The starting design is an 85-residue helical minibinder, modelled against a DUF4263 domain-containing protein from Vibrionaceae.

Target sequence: MVTFTEKELDAVLNNAVETNPDFLRWFVHQTKFRSGGYKYLWSRSDHPWGIIDFERLDPATNGTVTERRQSETDILVVLEGQDGGRVALHIENKLSDGHFTEYQAEMYSQRAKQWMNKEKFKNYTDFQTILIAPQFFYNNNIEKARLFDCYISHEDIGKYLAKFALERT

Starting design: MRRPLSPELRREVERDLEADVAAAEAYRAARRRRGEPVSPLASEEEIRALYLAALERLPPDATREARLALIEAVLERFMFPPGAR

Predicted starting complex, target first:
Amino acid sequence: MVTFTEKELDAVLNNAVETNPDFLRWFVHQTKFRSGGYKYLWSRSDHPWGIIDFERLDPATNGTVTERRQSETDILVVLEGQDGGRVALHIENKLSDGHFTEYQAEMYSQRAKQWMNKEKFKNYTDFQTILIAPQFFYNNNIEKARLFDCYISHEDIGKYLAKFALERT
Amino acid sequence: MRRPLSPELRREVERDLEADVAAAEAYRAARRRRGEPVSPLASEEEIRALYLAALERLPPDATREARLALIEAVLERFMFPPGAR
Repeated sequence: MVTFTEKELDAVLNNAVETNPDFLRWFVHQTKFRSGGYKYLWSRSDHPWGIIDFERLDPATNGTVTERRQSETDILVVLEGQDGGRVALHIENKLSDGHFTEYQAEMYSQRAKQWMNKEKFKNYTDFQTILIAPQFFYNNNIEKARLFDCYISHEDIGKYLAKFALERT
Repeated sequence: MRRPLSPELRREVERDLEADVAAAEAYRAARRRRGEPVSPLASEEEIRALYLAALERLPPDATREARLALIEAVLERFMFPPGAR
């Protein structure tokens, strides 16, 4: 039957956060920003990227290593609250047959923090990282999936955005 | 031509550029292993020349953040083929 690529689903979500207030309200309700009166300001689904200072544990020394590393998010959503404060959602979208590349999950929080207060990303000052994926993917990738602040299943998104409910995504 | 960089600033500029070129190369290698498209990377000498020329256009008091953003801009044209993002 019909299948959708990750890029197509990213575009569907990106459009919905801008044009569907009921979906946005539900989606934001899954995050710590549920009570802030946040409204859509700006978003991209073209894999915005940058080079970050990535910190990791070096198992050889049991110490911290910092390295410059390219990092990207599938979807970036910036919201504005009633007080004019801005927050970002850094969203990773995985299909059932996906996988995390090296340090991909670990980089989400560090990238989100380092992109704060940048005009390029609309000067947001708080954030949450979100994994969206089928329940099957989450259950089989728990260690990395738990590094995200939030998980929202494709199945639940599909109640609003039908293309996410299609099994072959 | 703008004033020469101080020796300390020049070392910082060189370290930042070297690190980010290395990050770009590692990322490009990872994309190749996944079968994903990459653009041809210019030689390190070409990248360095482009960056130093662009750096001269920044204000003399530009922050390190501004210089790093400029490295990203130079590298972006070589990390992805046009339209691949």

On the binder's first helix, Ala19 and Ala23 rest against target Arg68, while Asp20 forms a salt bridge with it and touches target Ile51. Binder Tyr27 lies on target Gln70 and hydrogen-bonds to target Glu72.

On the third helix, the binder's own Glu72 covers target Gly50 and Ile51, hydrogen-bonding to the latter's backbone. Binder Glu65 pairs with target Lys118, and binder Leu68 meets target Arg68. Binder Glu76, Met79, Phe80 and Arg85 gather around target Trp49.

All structures and effects here come from comparing computed interfaces, not from measurement. Each variant is judged against the parent sequence, meaning the best design so far.

## Variant 1: positions 65 and 72

Together, p.Glu65Arg and p.Glu72Thr rank far worse than the starting design. The variant cannot be placed reliably, so its contacts are unknown. Arginine would face target Lys118 with a like charge, and threonine may be too short to reach the target Ile51 backbone, but their effects cannot be separated.

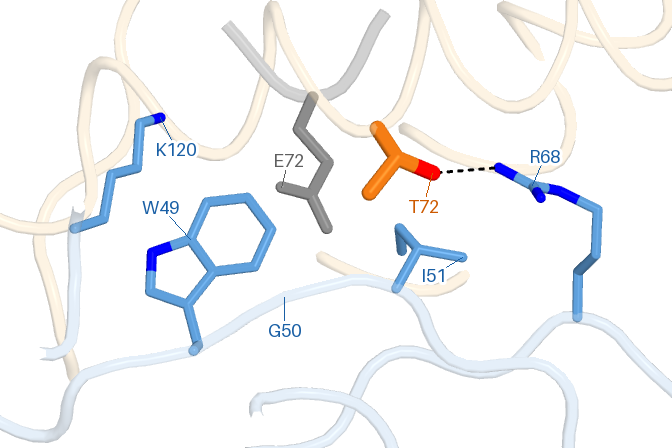
The p.Glu72Thr site, with the old side chain in gray, the new one in orange, and target Trp49, Gly50, Ile51, Arg68 and Lys120 in blue. Dashes in these pictures mark polar contacts in a single prediction; the description keeps to bonds found in a majority of the models.

## Variant 2: position 20

The mutation p.Asp20Glu is predicted to weaken binding greatly, and it yields no dependable binding geometry. The charge is retained, which suggests that pairing with target Arg68 while fitting against target Ile51 depends on aspartate's shorter reach.

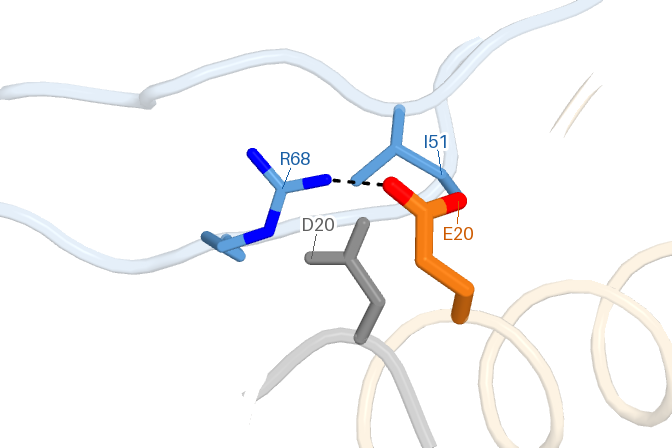
Binder p.Asp20Glu beside target Ile51 and Arg68.

## Variant 3: position 79

Introducing p.Met79Pro is computed to be highly unfavorable. In the parent sequence, this loop methionine lies against target Trp49 and Gln70, whereas the variant's placement is uncertain. Proline plausibly gives up that packing and also restricts the loop's backbone.

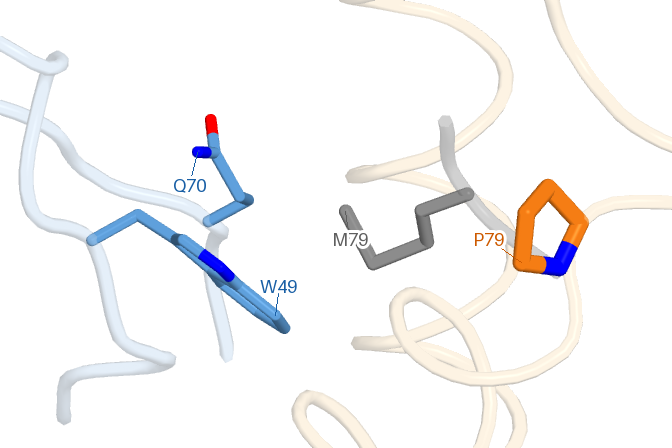
The p.Met79Pro variant laid onto the parent's pose, with target Trp49 and Gln70.

## Variant 4: positions 65 and 72

With p.Glu65Ala and p.Glu72Arg, the design is expected to be a much weaker binder. No trustworthy arrangement emerges, leaving only inference. Alanine cannot form the salt bridge to target Lys118, and arginine cannot replace glutamate as a hydrogen-bond acceptor at the target Ile51 backbone.

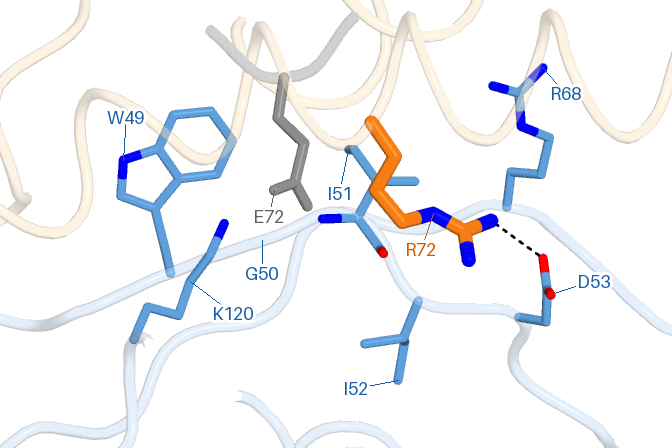
Binder p.Glu72Arg among target residues including Gly50, Ile51, Asp53 and Lys120.

## Variant 5: positions 27 and 72

Combining p.Tyr27Leu with p.Glu72Thr is predicted to destabilize the complex severely. The new contacts are unresolved. Leucine lacks the hydroxyl that could bond to target Glu72, and threonine again removes the carboxylate at target Ile51, so either mutation could be responsible.

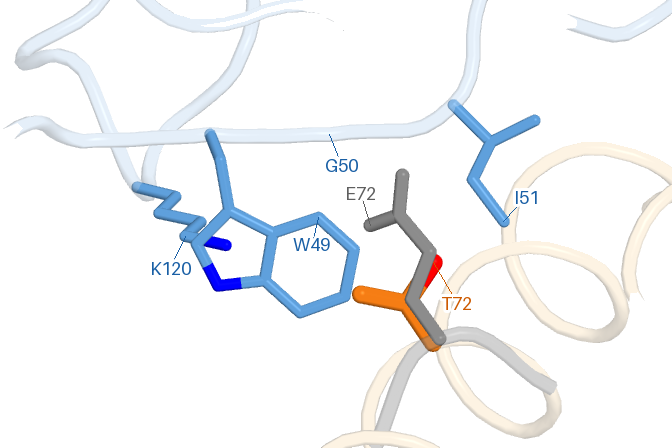
Binder p.Glu72Thr laid onto the parent's pose, near target Trp49, Gly50, Ile51 and Lys120.

## Variant 6: position 76

The third-helix mutation p.Glu76Asp ranks far better and is carried forward. Glutamate simply leans on target Trp49, whereas aspartate hydrogen-bonds to it and forms a salt bridge with target Lys120. The shorter side chain appears to position its carboxylate better for these partners.

The whole binder also shifts. Its Ala23 now meets target Gln70, its Ala24 meets target Trp49, and its Tyr27 bonds to the target His47 backbone. In exchange, binder Glu65 releases target Lys118, and binder Glu72 loses its packing against target Gly50 and its bond to target Ile51. The gain may owe much to this reseating.

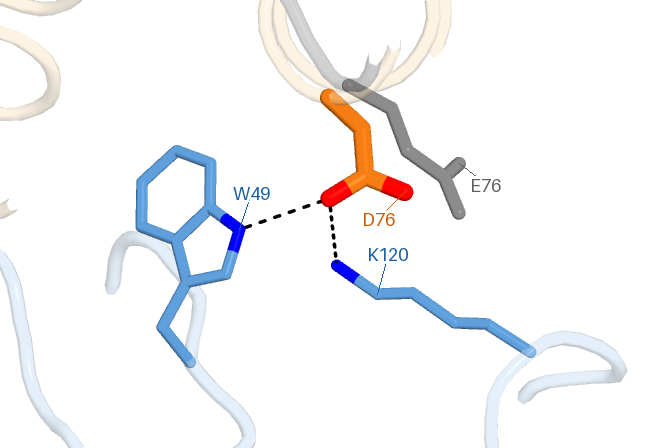
Binder p.Glu76Asp with target Trp49 and Lys120, the old binder laid onto the new pose.

## Variant 7: positions 41 and 44

Adding p.Leu41Pro in a loop and p.Glu44Phe in the second helix is predicted to strengthen binding, and both join Asp76 in the parent sequence. Neither position touches the target consistently, before or after. Elsewhere, binder Glu72 regains its bond to the target Ile51 backbone, while binder Asp76 loses its bridge to target Lys120. An indirect effect such as loop stiffening is possible, but neither mutation can be credited alone.

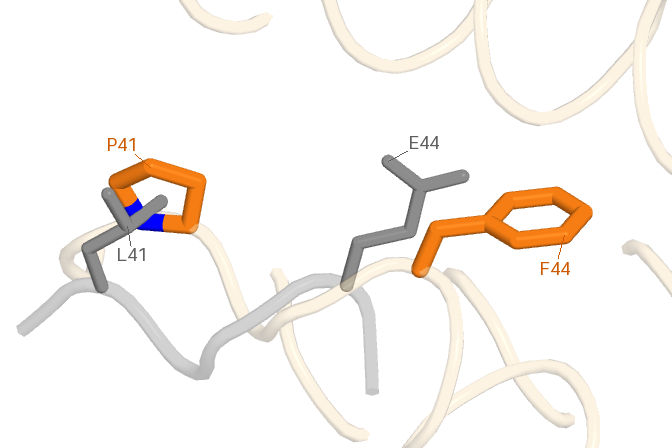
Binder p.Leu41Pro and p.Glu44Phe, with no target residue close enough to draw.

## Variant 8: position 4

The ranking is essentially unchanged by p.Pro4Arg, which is not kept. Neither side chain at this loop position engages the target steadily. Binder Arg34 loses a hydrogen bond to target His47, and binder Arg85 approaches the like-charged target Arg44, at no evident cost.

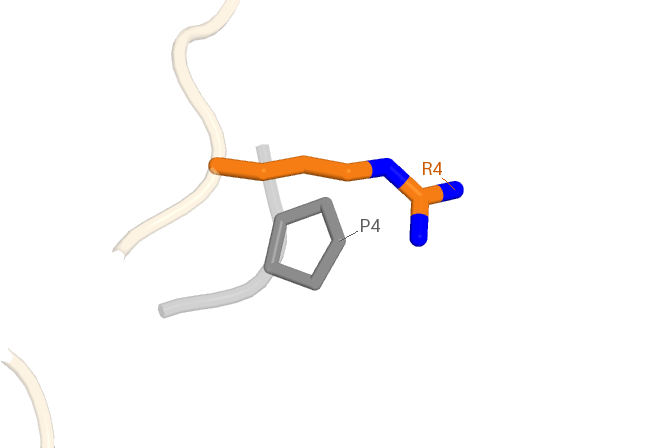
Binder p.Pro4Arg, with no target residue in drawing range.

## Variant 9: positions 57 and 66

The pair p.Arg57Gln and p.Ala66Asp is computed to be roughly neutral, so the parent sequence stays. These positions, on the second and third helices, make no lasting target contact in either form, which fits their tolerance of altered charge.

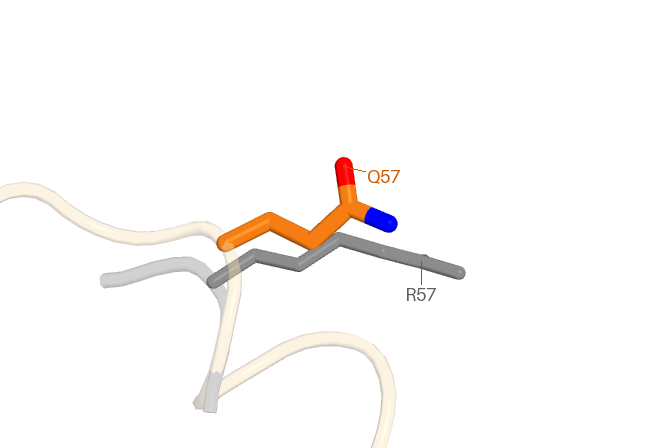
Binder p.Arg57Gln, too distant for any target residue to be drawn.

## Variant 10: position 72

On its own, p.Glu72Asp is predicted to weaken binding sharply. The parent's glutamate bonds to the target Ile51 backbone and pairs with target Lys120, but aspartate only grazes Ile51. Binder Glu36 also loses its bond to target His47. Charge alone seems insufficient here, because the acid needs glutamate's length to reach its partners.

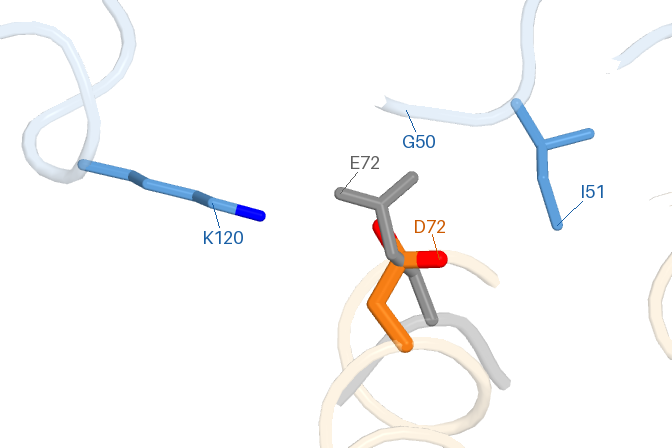
Binder p.Glu72Asp with target Gly50, Ile51 and Lys120.

## Variant 11: position 27

The p.Tyr27His variant ranks far worse. Tyrosine nestles against target Trp49, Gln70 and Glu72 and bonds to the target His47 backbone. Histidine hydrogen-bonds to target Trp49, Gln70 and Glu72 and retains some packing, but misses His47.

Binder Phe80 gains contact with target Trp49 as binder Ala24 loses it, and binder Arg31 and Glu36 let go of target Asp46 and His47, respectively. The new bonds apparently cannot make up for a looser hold on that target loop.

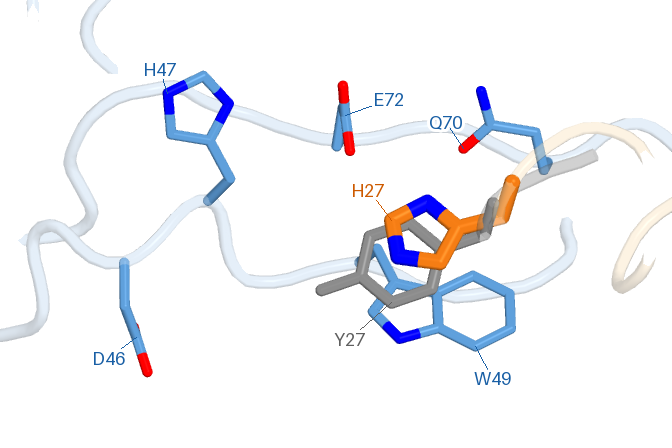
Binder p.Tyr27His amid target Asp46, His47, Trp49, Gln70 and Glu72.

## Variant 12: positions 30 and 39

A design carrying p.Ala30Leu and p.Ser39Leu is expected to be a weaker binder. Binder Ala30 skims target Glu72, and leucine adds only a glancing touch on target Gln70. Loop position 39 stays unengaged. Despite some gains elsewhere, binder Ala23, Ala24 and Arg31 lose contacts with target Gln70, Trp49 and Asp46, respectively. Added bulk may nudge the first helix, though neither mutation is tested alone.

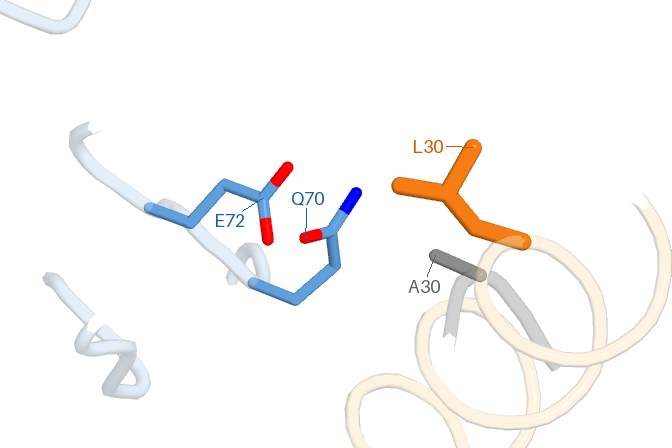
Binder p.Ala30Leu next to target Gln70 and Glu72.

## Variant 13: position 23

The mutation p.Ala23Asn is computed to be unfavorable. Asparagine keeps alanine's packing against target Ile51, Arg69 and Gln70 and adds hydrogen bonds to the backbone of target Arg68 and Gln70, while binder Arg34 loses its bond to target His47. These contacts do not readily explain the result. Stripping water from a buried amide may cost more than the bonds return.

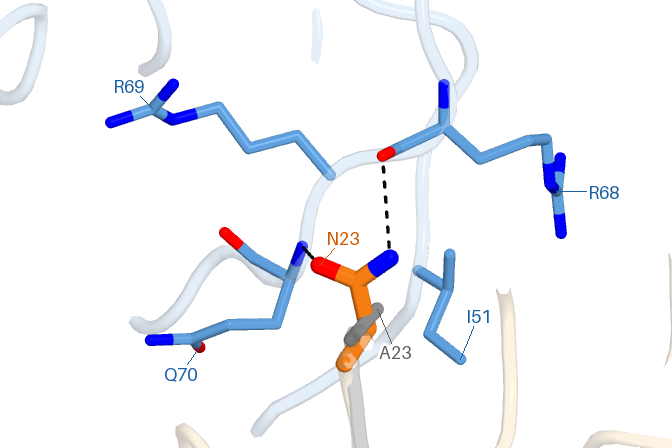
Binder p.Ala23Asn with target Ile51, Arg68, Arg69 and Gln70.

## Variant 14: positions 64 and 72

Pairing p.Arg64Glu with p.Glu72Asp is predicted to destabilize the complex greatly. Binder Arg64 sits near the like-charged target Arg68, so an acid there could help in principle, but the variant has no reliable placement. Since p.Glu72Asp ranks far worse alone, the value of the charge reversal remains unknown.

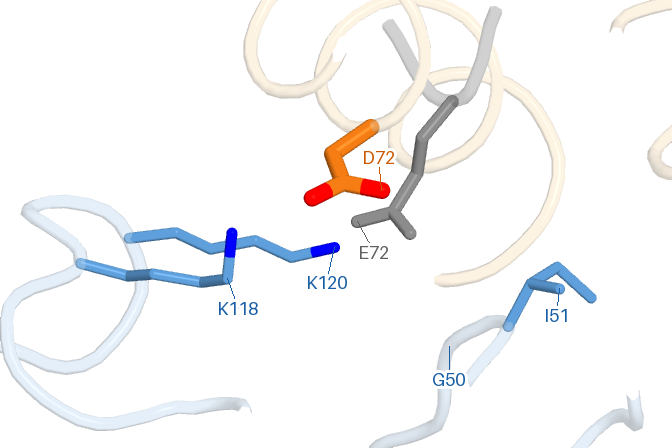
Binder p.Glu72Asp near target Gly50, Ile51, Lys118 and Lys120.

## Variant 15: position 34

With p.Arg34Lys in the first helix, the design ranks far worse. Lysine preserves the salt bridge to target Glu72 but loses arginine's packing and hydrogen bond with target His47. Binder Arg31 also releases the target Asp46 backbone. Variant 8 loses the His47 bond without penalty, so the packing of arginine's flat guanidinium group may matter more.

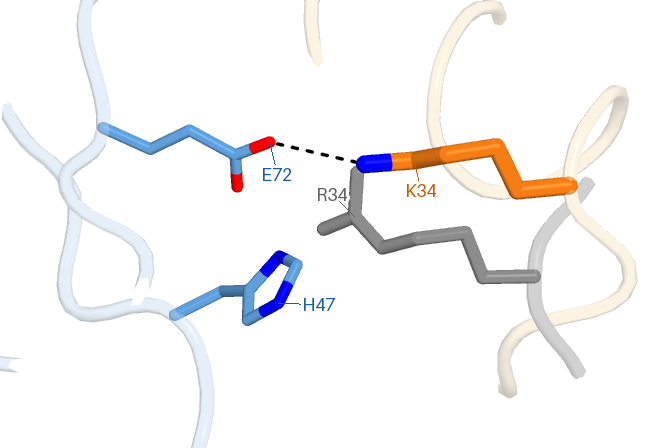
Binder p.Arg34Lys beside target His47 and Glu72.

## Variant 16: positions 27 and 31

The mutations p.Tyr27Arg and p.Arg31Val are together predicted to weaken binding severely. The new arginine stays against target Trp49 and Gln70 and pairs with target Glu72, but lacks tyrosine's bond to the target His47 backbone. Valine drops the bond to the target Asp46 backbone, and binder Arg34 and Glu36 lose theirs to His47. A weakened grip on this loop is again a likely cause.

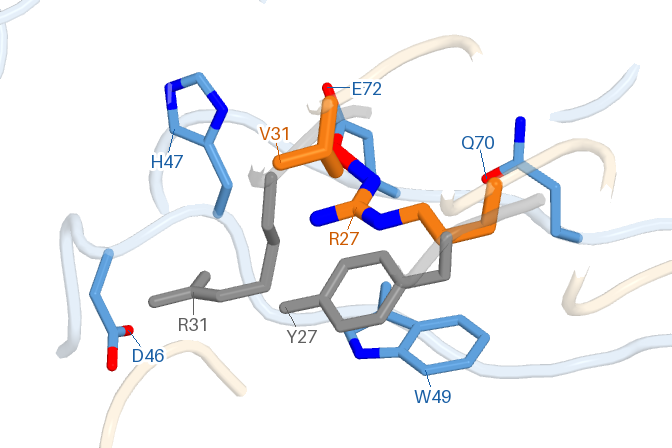
Binder p.Tyr27Arg and p.Arg31Val with target Asp46, His47, Trp49, Gln70 and Glu72.

## Variant 17: positions 30 and 79

The combination of p.Ala30Val and p.Met79Ala ranks worse. Valine trades a faint touch on target Glu72 for one on Gln70, and alanine gives up methionine's packing against target Trp49. The binder shifts, and although its Tyr27 gains a bond to target Glu72, its Ala23, Ala24 and Arg31 lose the same contacts as in variant 12. That echo hints at a cost of bulk at position 30, but losing methionine may also contribute.

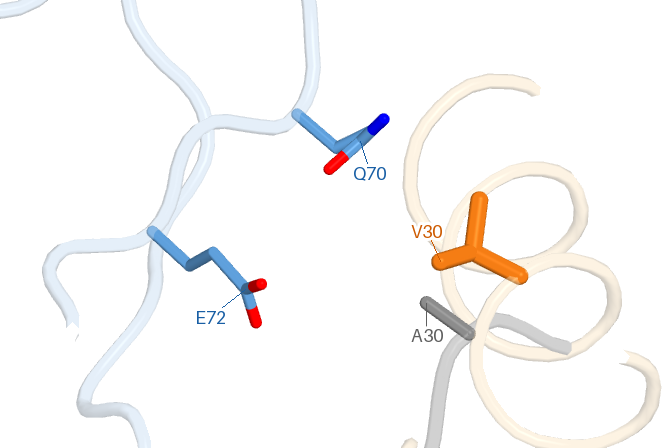
Binder p.Ala30Val near target Gln70 and Glu72.

## The resulting design and the target's preferences

The best design is variant 7, which carries p.Leu41Pro, p.Glu44Phe and p.Glu76Asp. It ranks far better than the start, and its interface is predicted with confidence.

Final sequence: MRRPLSPELRREVERDLEADVAAAEAYRAARRRRGEPVSPPASFEEIRALYLAALERLPPDATREARLALIEAVLDRFMFPPGAR

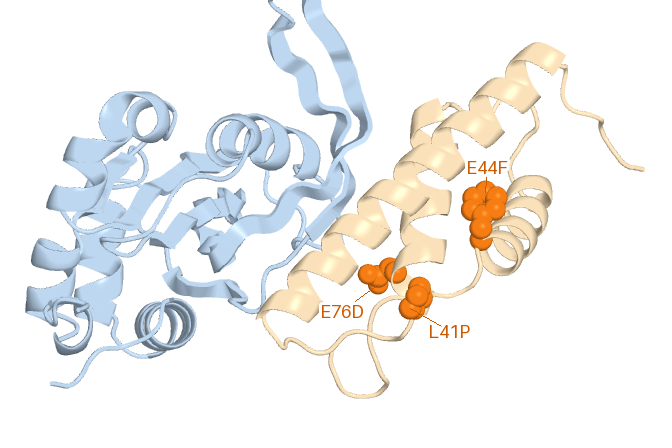
The final complex, with the target in pale blue, the binder in pale orange, and the side chains changed by p.Leu41Pro, p.Glu44Phe and p.Glu76Asp as orange spheres.

The predictions favor a binder that covers the target strands around Trp49, Ile51 and Arg68 to Glu72 while holding the target's Asp46–His47 loop. On the binder's first helix, this means a short acid at 20, alanine at 23, tyrosine at 27 and arginine at 34. Small residues at 24 and 30 and arginine at 31 fit the modelled interface, though none is tested alone.

Further along the binder, the predictions favor glutamate at 72, to reach the target Ile51 backbone and Lys120, and methionine at 79 against target Trp49. Aspartate is preferred over glutamate at 76, perhaps for how it seats the binder, since it is not among the final steady contacts. Binder Pro41 and Phe44 are supported only as a pair.

The changes to avoid are those that loosen the hold on the target loop or put larger residues in place of the first helix's alanines at 23 and, probably, 30. Extra hydrogen bonds do not assure a better ranking, and neither does conserved charge: at binder positions 20, 34 and 72, even the closest like-charged substitute is predicted to weaken binding greatly.